# Nanobody variants against a virion structural protein

Target, a virion structural protein: MSFTFTAPRKDPAATLDYEMDWSAVLSDGETITAQAVTCPDDDITISSVAQASGIVRWRVAGGTSGSSYPITVEITTSAGQVDQRTVSIPVRDR

Starting nanobody, numbered sequentially along the chain: QVQLQESGGGLVQAGGSLRLSCAASGSDISNYQAGWYRQAPGKQREFVAISILELKIYAGSVKGRFTISRDNAKNTVYLQMNSLEPEDTAVYYCNVEIDSEDYWGQGTQVTVSA

Backbone model:
């Protein structure tokens, strides 16, 4: 079982919108009540963080070609569960 | 090896909707990256959307208007395109990546008239 997932490569100049579906870990009637999407590296910009219907969304801009950026997506649920996953975003020209 | 067949393109007025389908044969694509790219005349092929497991990724230009989805029982990937604009006019290509190899369909033309 892996908590890290590598996304398709991102061009440094692109601005992309990401969605992560959490419905598989939510019980009937359980909802996401809080979310955080973070990266320790300032080369990328995370924005437009939102959630609805078990889906967490965020936007990523920037990054330096040749680097990969770990994006941690964390949720808190209506049942008080805290869970997280990491998406690695490789930034490459083209 | 996988073979990809796109369908669902056509001519539509601005503000309209189309649903593209990409049926795969030869391999089960459920756990592999699948997505859509497009190429307008005189331009480079550009990324539109990708689906891989619980993750979906969209180009900023299609945010909120396009939705990628799958039907694993039919081995098919879809692109629902709403609020279409003339700038969306292009040949749309299905892409699947299996073990670092890219597979492409033949493309389906989408034309959005003003």
């Amino acid at each position: 079982m892996s908590f890290t997932f590598t996304a398709p490569r991102k061009d440094p100049a692109a601005t992309l919108d990401y969605e992560m579906d959490w419905s598989a870990v939510l019980s009937d009637g359980e909802t996401i009540t809080a979310q955080a999407v973070t990266c320790p590296d300032d080369d990328i910009t995370i924005s437009s963080v939102a959630q609805a219907s078990g889906i967490v969304r965020w936007r990523v801009a920037g990054g330096t070609s040749g680097s990969s950026y770990p994006i941690t997506v964390e949720i808190t649920t209506s049942a008080g569960q805290v869970d997280q996953r990491t998406v690695s975003i490789p930034v490459r020209d083209r | 090896q996988v073979q990809l067949q796109e369908s669902g393109g056509g001519l539509v007025q601005a503000g309209g909707s189309l649903r593209l389908s990409c049926a795969a044969s030869g391999s089960d694509i459920s756990n592999y990256q699948a997505g859509w790219y497009r190429q307008a005349p005189g331009k480079q092929r550009e990324f539109v959307a990708i689906s891989i497991l619980e993750l979906k990724i969209y180009a900023g230009s299609v945010k909120g208007r396009f939705t990628i989805s799958r039907d694993n029982a039919k081995n098919t990937v879809y692109l629902q395109m709403n609020s279409l604009e003339p700038e969306d006019t292009a040949v749309y290509y299905c892409n699947v990546e299996i073990d670092s190899e890219d597979y492409w369909g033949q493309g389906t033309q989408v034309t959005v008239s003003a």

All structures and effects on binding described here were computed, and none was measured.

## The CDR2 strand and its flanks

Round 1 changed the nanobody's glutamate 54 to alanine and isoleucine 57 to leucine, and the variant ranked worse than the starting design, which remained the reference. Glu54 had formed a salt bridge with the target's Arg85 and a backbone hydrogen bond with its Asp21, and alanine kept neither. Leu57 retained the target's Tyr18 but exchanged Pro8 and Leu16 for Ala7. The pose also shifted, so neither swap could be singled out.

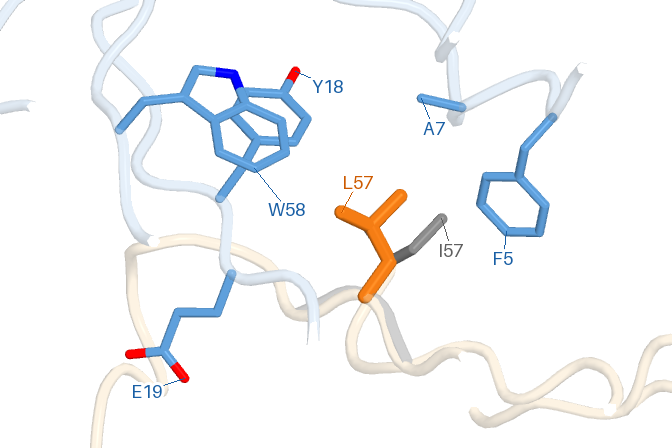
Isoleucine 57 to leucine near target Phe5, Ala7 and Tyr18, with the old binder laid onto the new pose (old side chain gray, new orange, target residues blue). In every panel, a dashed line is a polar contact in that particular model; only those that persist from model to model count as bonds in the text.

Round 2 combined isoleucine 52 to threonine with alanine 59 to arginine, and predicted affinity fell. Ile52 had rested against the target's Phe5 and Pro8, whereas the smaller, more polar threonine made no lasting contact. Arg59, like alanine, only grazed the target. The lost hydrophobic packing was a plausible cause.

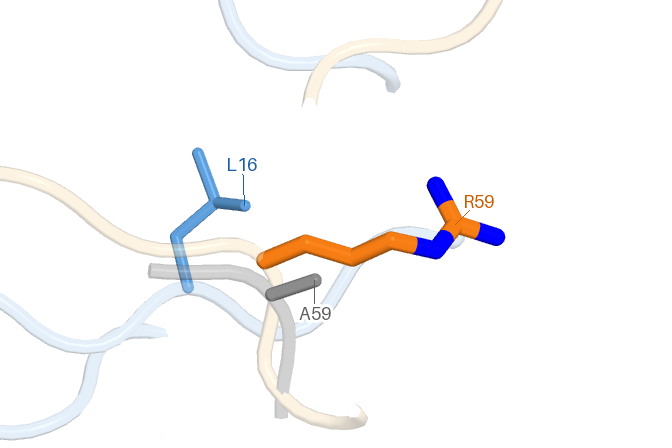
Alanine 59 to arginine, beside target Leu16.

In round 3, glutamine 33 to glutamate in CDR1 and glutamate 54 to isoleucine gave a design that ranked better and became the reference. Residue 33 lay against the target's Pro8 before and after. Ile54 gave up the salt bridge but kept the backbone bond to the target's Asp21 and packed against its Phe5, Met20 and Arg85. This suggested that the site suited a nonpolar side chain, although Glu33 may have contributed.

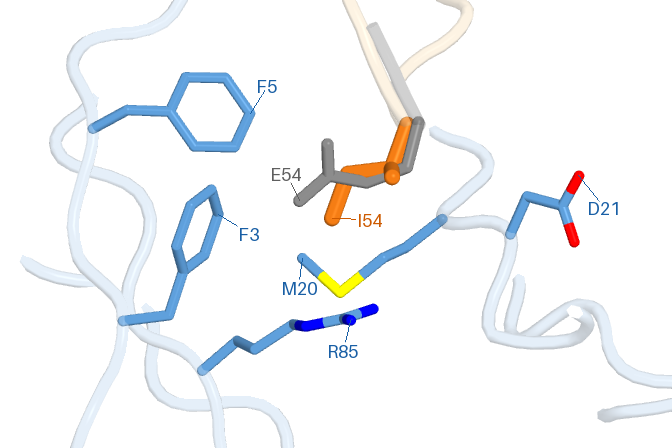
Glutamate 54 to isoleucine, among target Phe5, Met20, Asp21 and Arg85.

Round 4 changed isoleucine 54 to proline and lysine 56 to alanine. The variant was predicted to bind better, and both swaps were carried forward. Pro54 held the target's Phe5, Met20 and Asp21 but no longer reached Arg85, and the nanobody's Leu55 lost contact with target Phe5. Ala56 preserved lysine's backbone hydrogen bond to the target's Glu19. The contacts did not explain the gain, but proline may have stiffened the loop in a suitable shape.

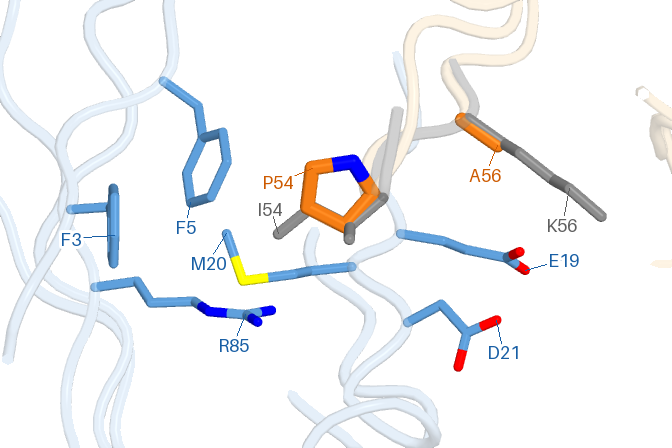
Isoleucine 54 to proline and lysine 56 to alanine, with target Phe5, Glu19, Met20 and Asp21.

With alanine 59 to proline alone, in round 5, predicted affinity rose and the variant became the reference. Both residues only brushed the target around Leu16, and the nanobody's Lys63 ceased to pack against target Asp17. Since no substantial contact was added, any benefit probably came from proline restraining the backbone at the end of the strand.

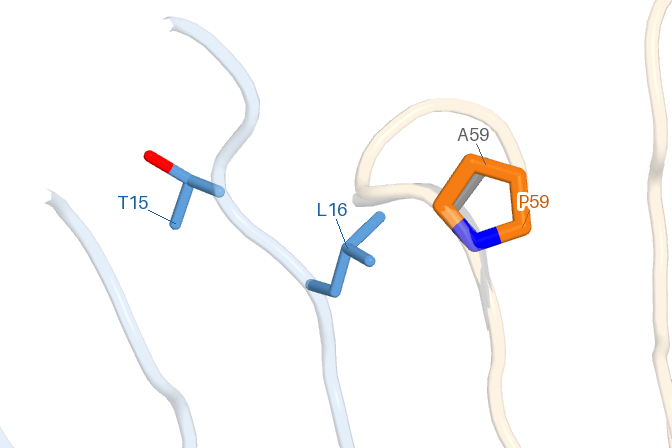
Alanine 59 to proline, near target Thr15 and Leu16.

## Side chains along the paired strands

Round 6 introduced alanine 56 to arginine and tyrosine 58 to asparagine, and the result was expected to be a weaker binder. Arg56 added packing and a salt bridge with the target's Glu19, while Asn58 lost the contact that the tyrosine ring had made with that same residue. Both backbone hydrogen bonds survived. The new charge pair was evidently not enough to make the combination favorable.

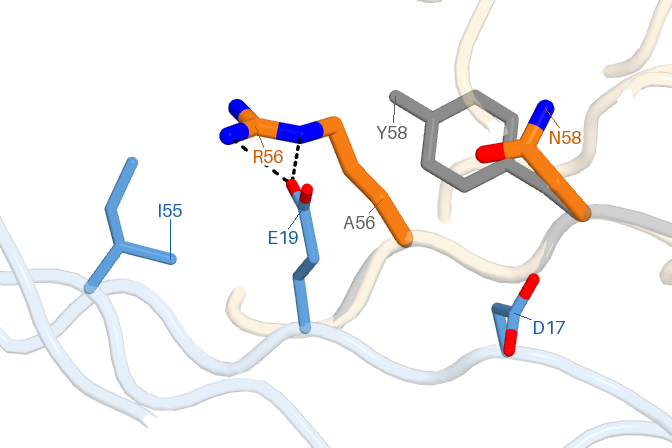
Alanine 56 to arginine and tyrosine 58 to asparagine, opposite target Asp17 and Glu19.

Round 7, proline 54 to isoleucine with isoleucine 57 to leucine, ranked worse. Ile54 regained the target's Arg85, and Leu57 touched the same target residues as isoleucine: Pro8, Leu16 and Tyr18. Lost contacts therefore did not account for the result. A looser loop or a poorer fit of leucine, which favors strands less than isoleucine does, might have.

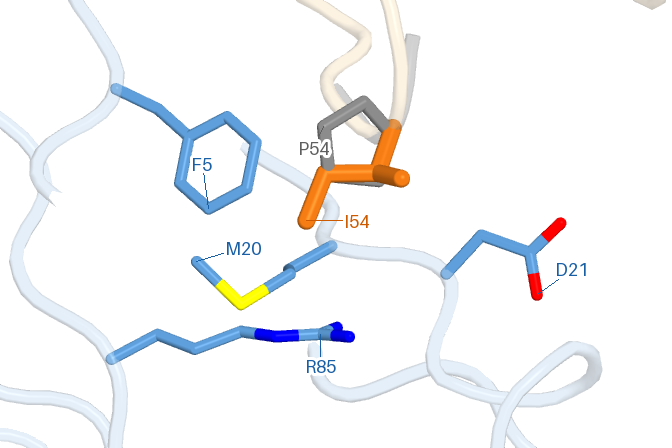
Proline 54 to isoleucine, with target Phe5, Met20, Asp21 and Arg85.

Round 8 tested tyrosine 58 to leucine by itself, and it was predicted to bind worse. Leucine maintained the backbone bond to the target's Asp17 but did not pack on Glu19, and the nanobody's Ile50 lost target Pro8. Hydrophobicity alone appeared to be no substitute for tyrosine's long, flat side chain.

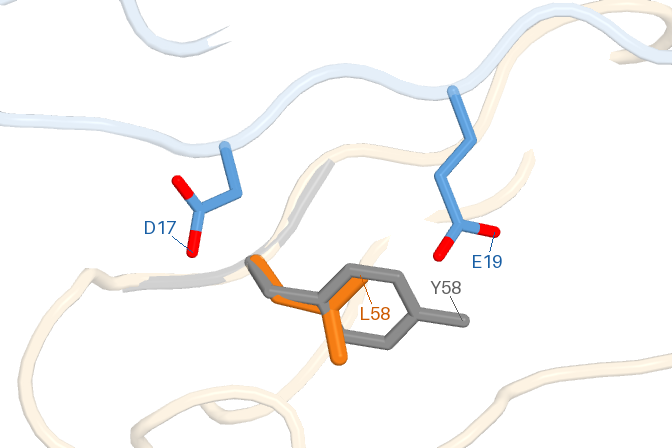
Tyrosine 58 to leucine, opposite target Asp17 and Glu19.

In round 9, isoleucine 52 to serine and tyrosine 58 to histidine made predicted affinity fall sharply. Ser52 had no stable contact where isoleucine had met the target's Pro8. His58 kept the backbone bond to the target's Asp17, but its smaller ring did not pack against Glu19. The two losses may have compounded each other.

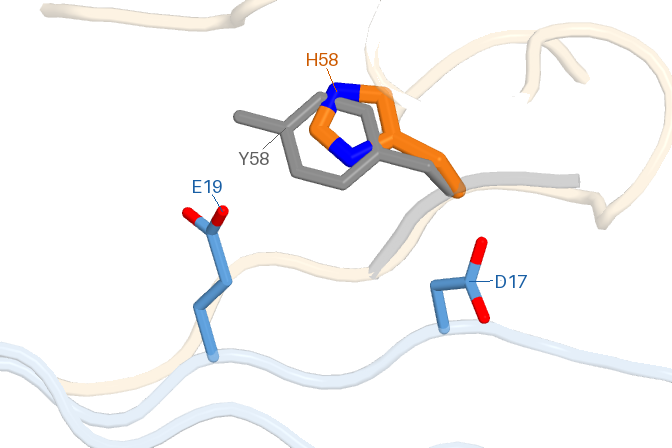
Tyrosine 58 to histidine, opposite target Asp17 and Glu19.

Round 10 paired isoleucine 50 to leucine with proline 54 to methionine, and the variant ranked below the reference. Leu50 still met the target's Pro8. Met54 kept proline's contacts and extended its packing to the target's Asp21, Trp22 and Arg85. As in round 7, wider contact at position 54 came without a gain, consistent with a role for proline's rigidity, though the second swap again left this uncertain.

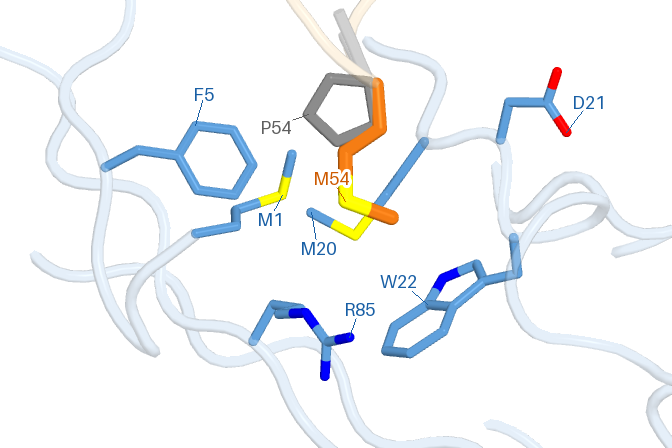
Proline 54 to methionine, among target Phe5, Met20, Asp21, Trp22 and Arg85.

Proline 59 to glutamine, in round 11, gave what was expected to be a weaker binder. Glutamine only skimmed the target's Thr15, Leu16 and Asp17, and the nanobody's Lys63 again packed against Asp17. This agreed with round 5 in suggesting that position 59 acted through backbone shape more than direct contact.

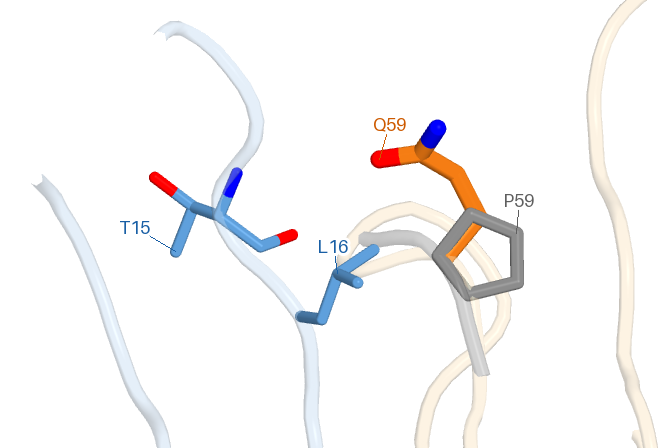
Proline 59 to glutamine, near target Thr15 and Leu16.

## The CDR2 turn and the hydrophobic surface

Round 12 changed isoleucine 52 to proline and leucine 55 to isoleucine, and the design ranked far worse. Leu55 had nestled against the target's Ala7, Met20 and Val87. In a different pose, Ile55 met Met20, Trp22 and Arg85 instead, and residue 52 moved from the target's Pro8 to Phe5. Either swap could have reshaped the turn.

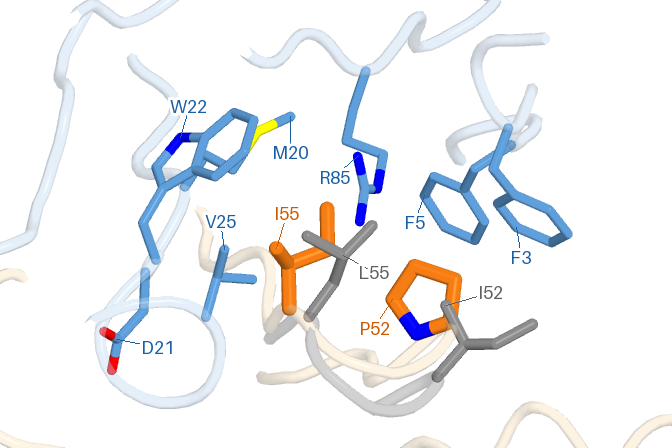
Leucine 55 to isoleucine and isoleucine 52 to proline, near target Phe5, Met20, Trp22 and Arg85, with the old binder laid onto the new pose.

Round 13 made the single swap leucine 55 to glycine, and predicted affinity fell steeply. The complex could no longer be modelled with confidence. Glycine removed the side chain that had packed on the target's Ala7, Met20 and Val87 and added flexibility, suggesting that Leu55 served as a hydrophobic anchor.

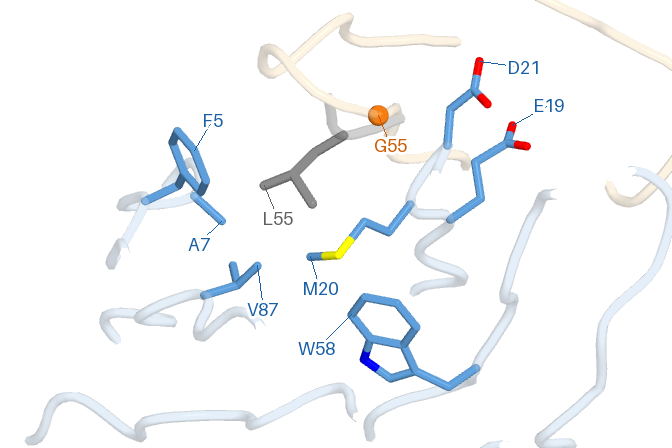
Leucine 55 to glycine, with target Ala7, Met20, Trp58 and Val87.

In round 14, proline 54 to aspartate together with isoleucine 57 to alanine was predicted to bind much worse. Asp54 kept the backbone bond to the target's Asp21 and formed a salt bridge with Arg85, but stopped packing on Phe5 and Met20. Ala57 retained only the target's Tyr18, losing Pro8 and Leu16. The salt bridge apparently could not offset the loss of nonpolar contact at both sites.

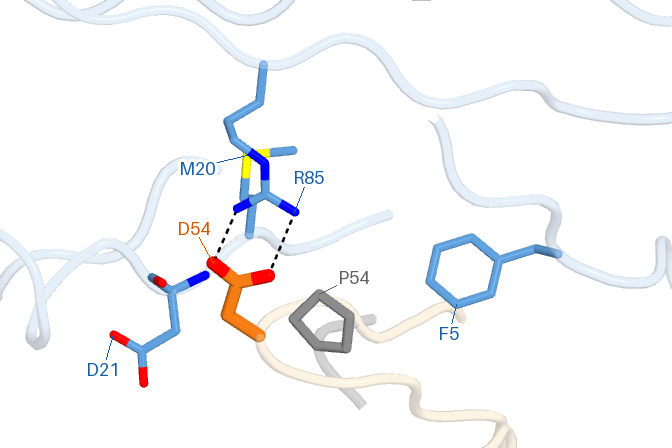
Proline 54 to aspartate, with target Phe5, Met20, Asp21 and Arg85.

Round 15, isoleucine 52 to glycine with leucine 55 to isoleucine, ranked far below the reference. Gly52 lost the target's Pro8 and only grazed Phe3 and Phe5. The pose changed, and Ile55 left the target's Ala7 and Val87 for a patch including Phe5, Trp22 and Arg85. This resembled round 12, but because position 52 changed both times, the effect of Ile55 alone remained unknown.

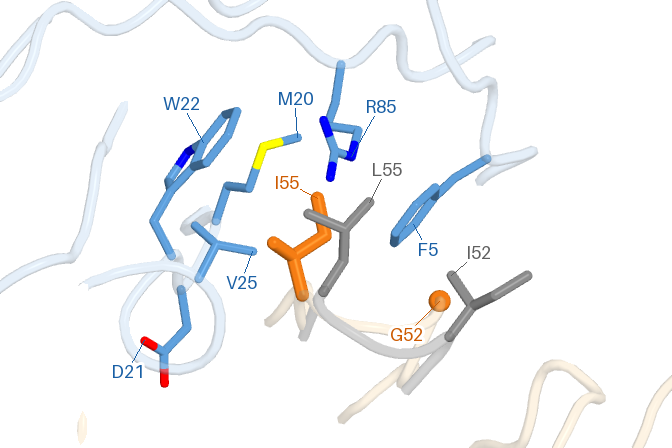
Leucine 55 to isoleucine and isoleucine 52 to glycine, near target Phe5, Met20, Trp22 and Arg85, with the old binder laid onto the new pose.

Round 16 combined proline 54 to threonine with leucine 55 to arginine, giving what was expected to be a much weaker binder. No reliable pose emerged. The old residues had together covered the target's Phe5, Ala7, Met20 and Val87, a nonpolar surface that would probably accommodate a hydroxyl group and a positive charge poorly.

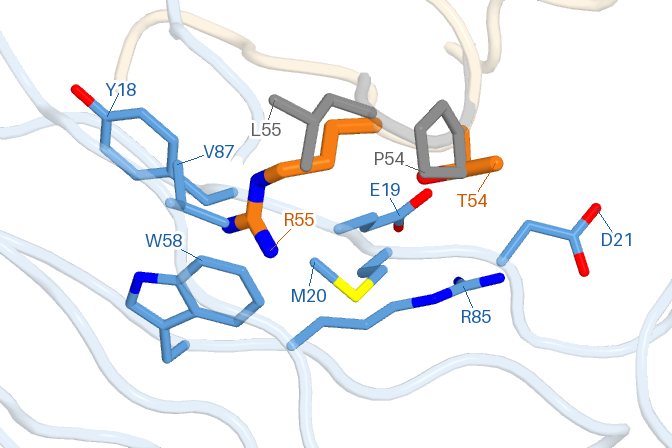
Leucine 55 to arginine and proline 54 to threonine, near target Met20, Trp58, Arg85 and Val87, with the variant laid onto the earlier design's pose.

## The strand facing target Leu16 to Glu19

In round 17, isoleucine 57 to serine lowered predicted affinity. Serine still touched the target's Pro8 and Tyr18 but not Leu16, while the nanobody's Leu55 gained target Phe5 and Trp58. The small polar side chain presumably filled this hydrophobic site less well.

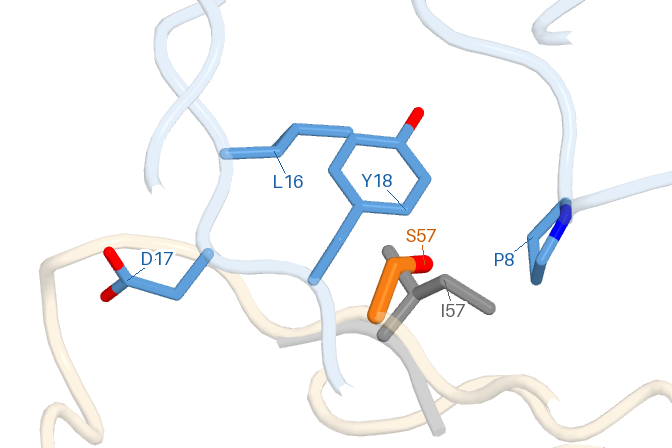
Isoleucine 57 to serine, among target Pro8, Leu16 and Tyr18.

Round 18 changed tyrosine 58 to aspartate, and the variant was predicted to bind far worse. The backbone bond to the target's Asp17 persisted, but packing on Glu19 was lost and the new carboxylate lay close to that of Asp17. Charge repulsion may explain why the penalty exceeded that of leucine.

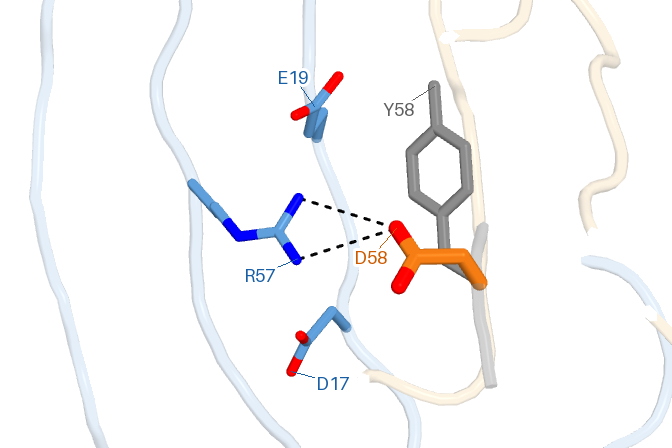
Tyrosine 58 to aspartate, with target Asp17, Glu19 and Arg57.

## What the predictions favor at this interface

The best design came from round 5. It carried Glu33, Pro54, Ala56 and Pro59, had a confidently modelled interface and ranked far better than the start.

Final nanobody: QVQLQESGGGLVQAGGSLRLSCAASGSDISNYEAGWYRQAPGKQREFVAISILPLAIYPGSVKGRFTISRDNAKNTVYLQMNSLEPEDTAVYYCNVEIDSEDYWGQGTQVTVSA

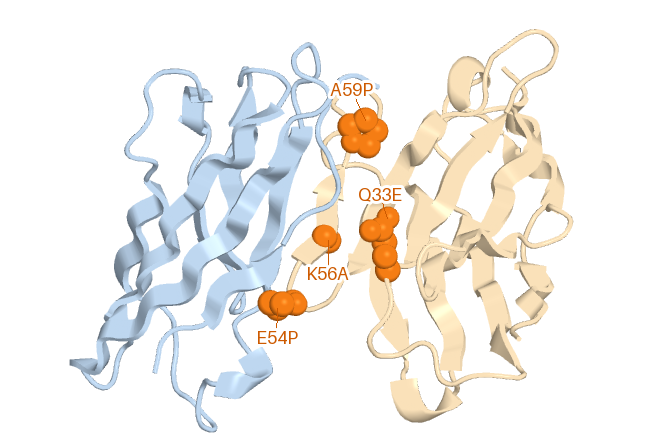
The whole final complex, with the target pale blue, the nanobody pale orange and side chains that differ from the start as orange spheres.

The predictions favored a CDR2 strand whose positions 54, 56 and 58 formed backbone hydrogen bonds with the target's Asp21, Glu19 and Asp17. Hydrophobic side chains supported this pairing: Leu55 on the target's Ala7, Met20 and Val87; Ile57 on its Pro8, Leu16 and Tyr18; Ile50 and Ile52 on its Pro8; and framework Phe47 on its Leu16. Tyrosine, lying against target Glu19, outranked every alternative tried at position 58. Proline was favored at 59 and, less certainly, at 54, while alanine sufficed at 56.

The predictions argued against small or polar residues at nanobody positions 55 and 57 and, from paired swaps only, at 52. They also disfavored a negative charge at 58, beside the target's acidic strand. No variant that gained a salt bridge while giving up packing ranked better.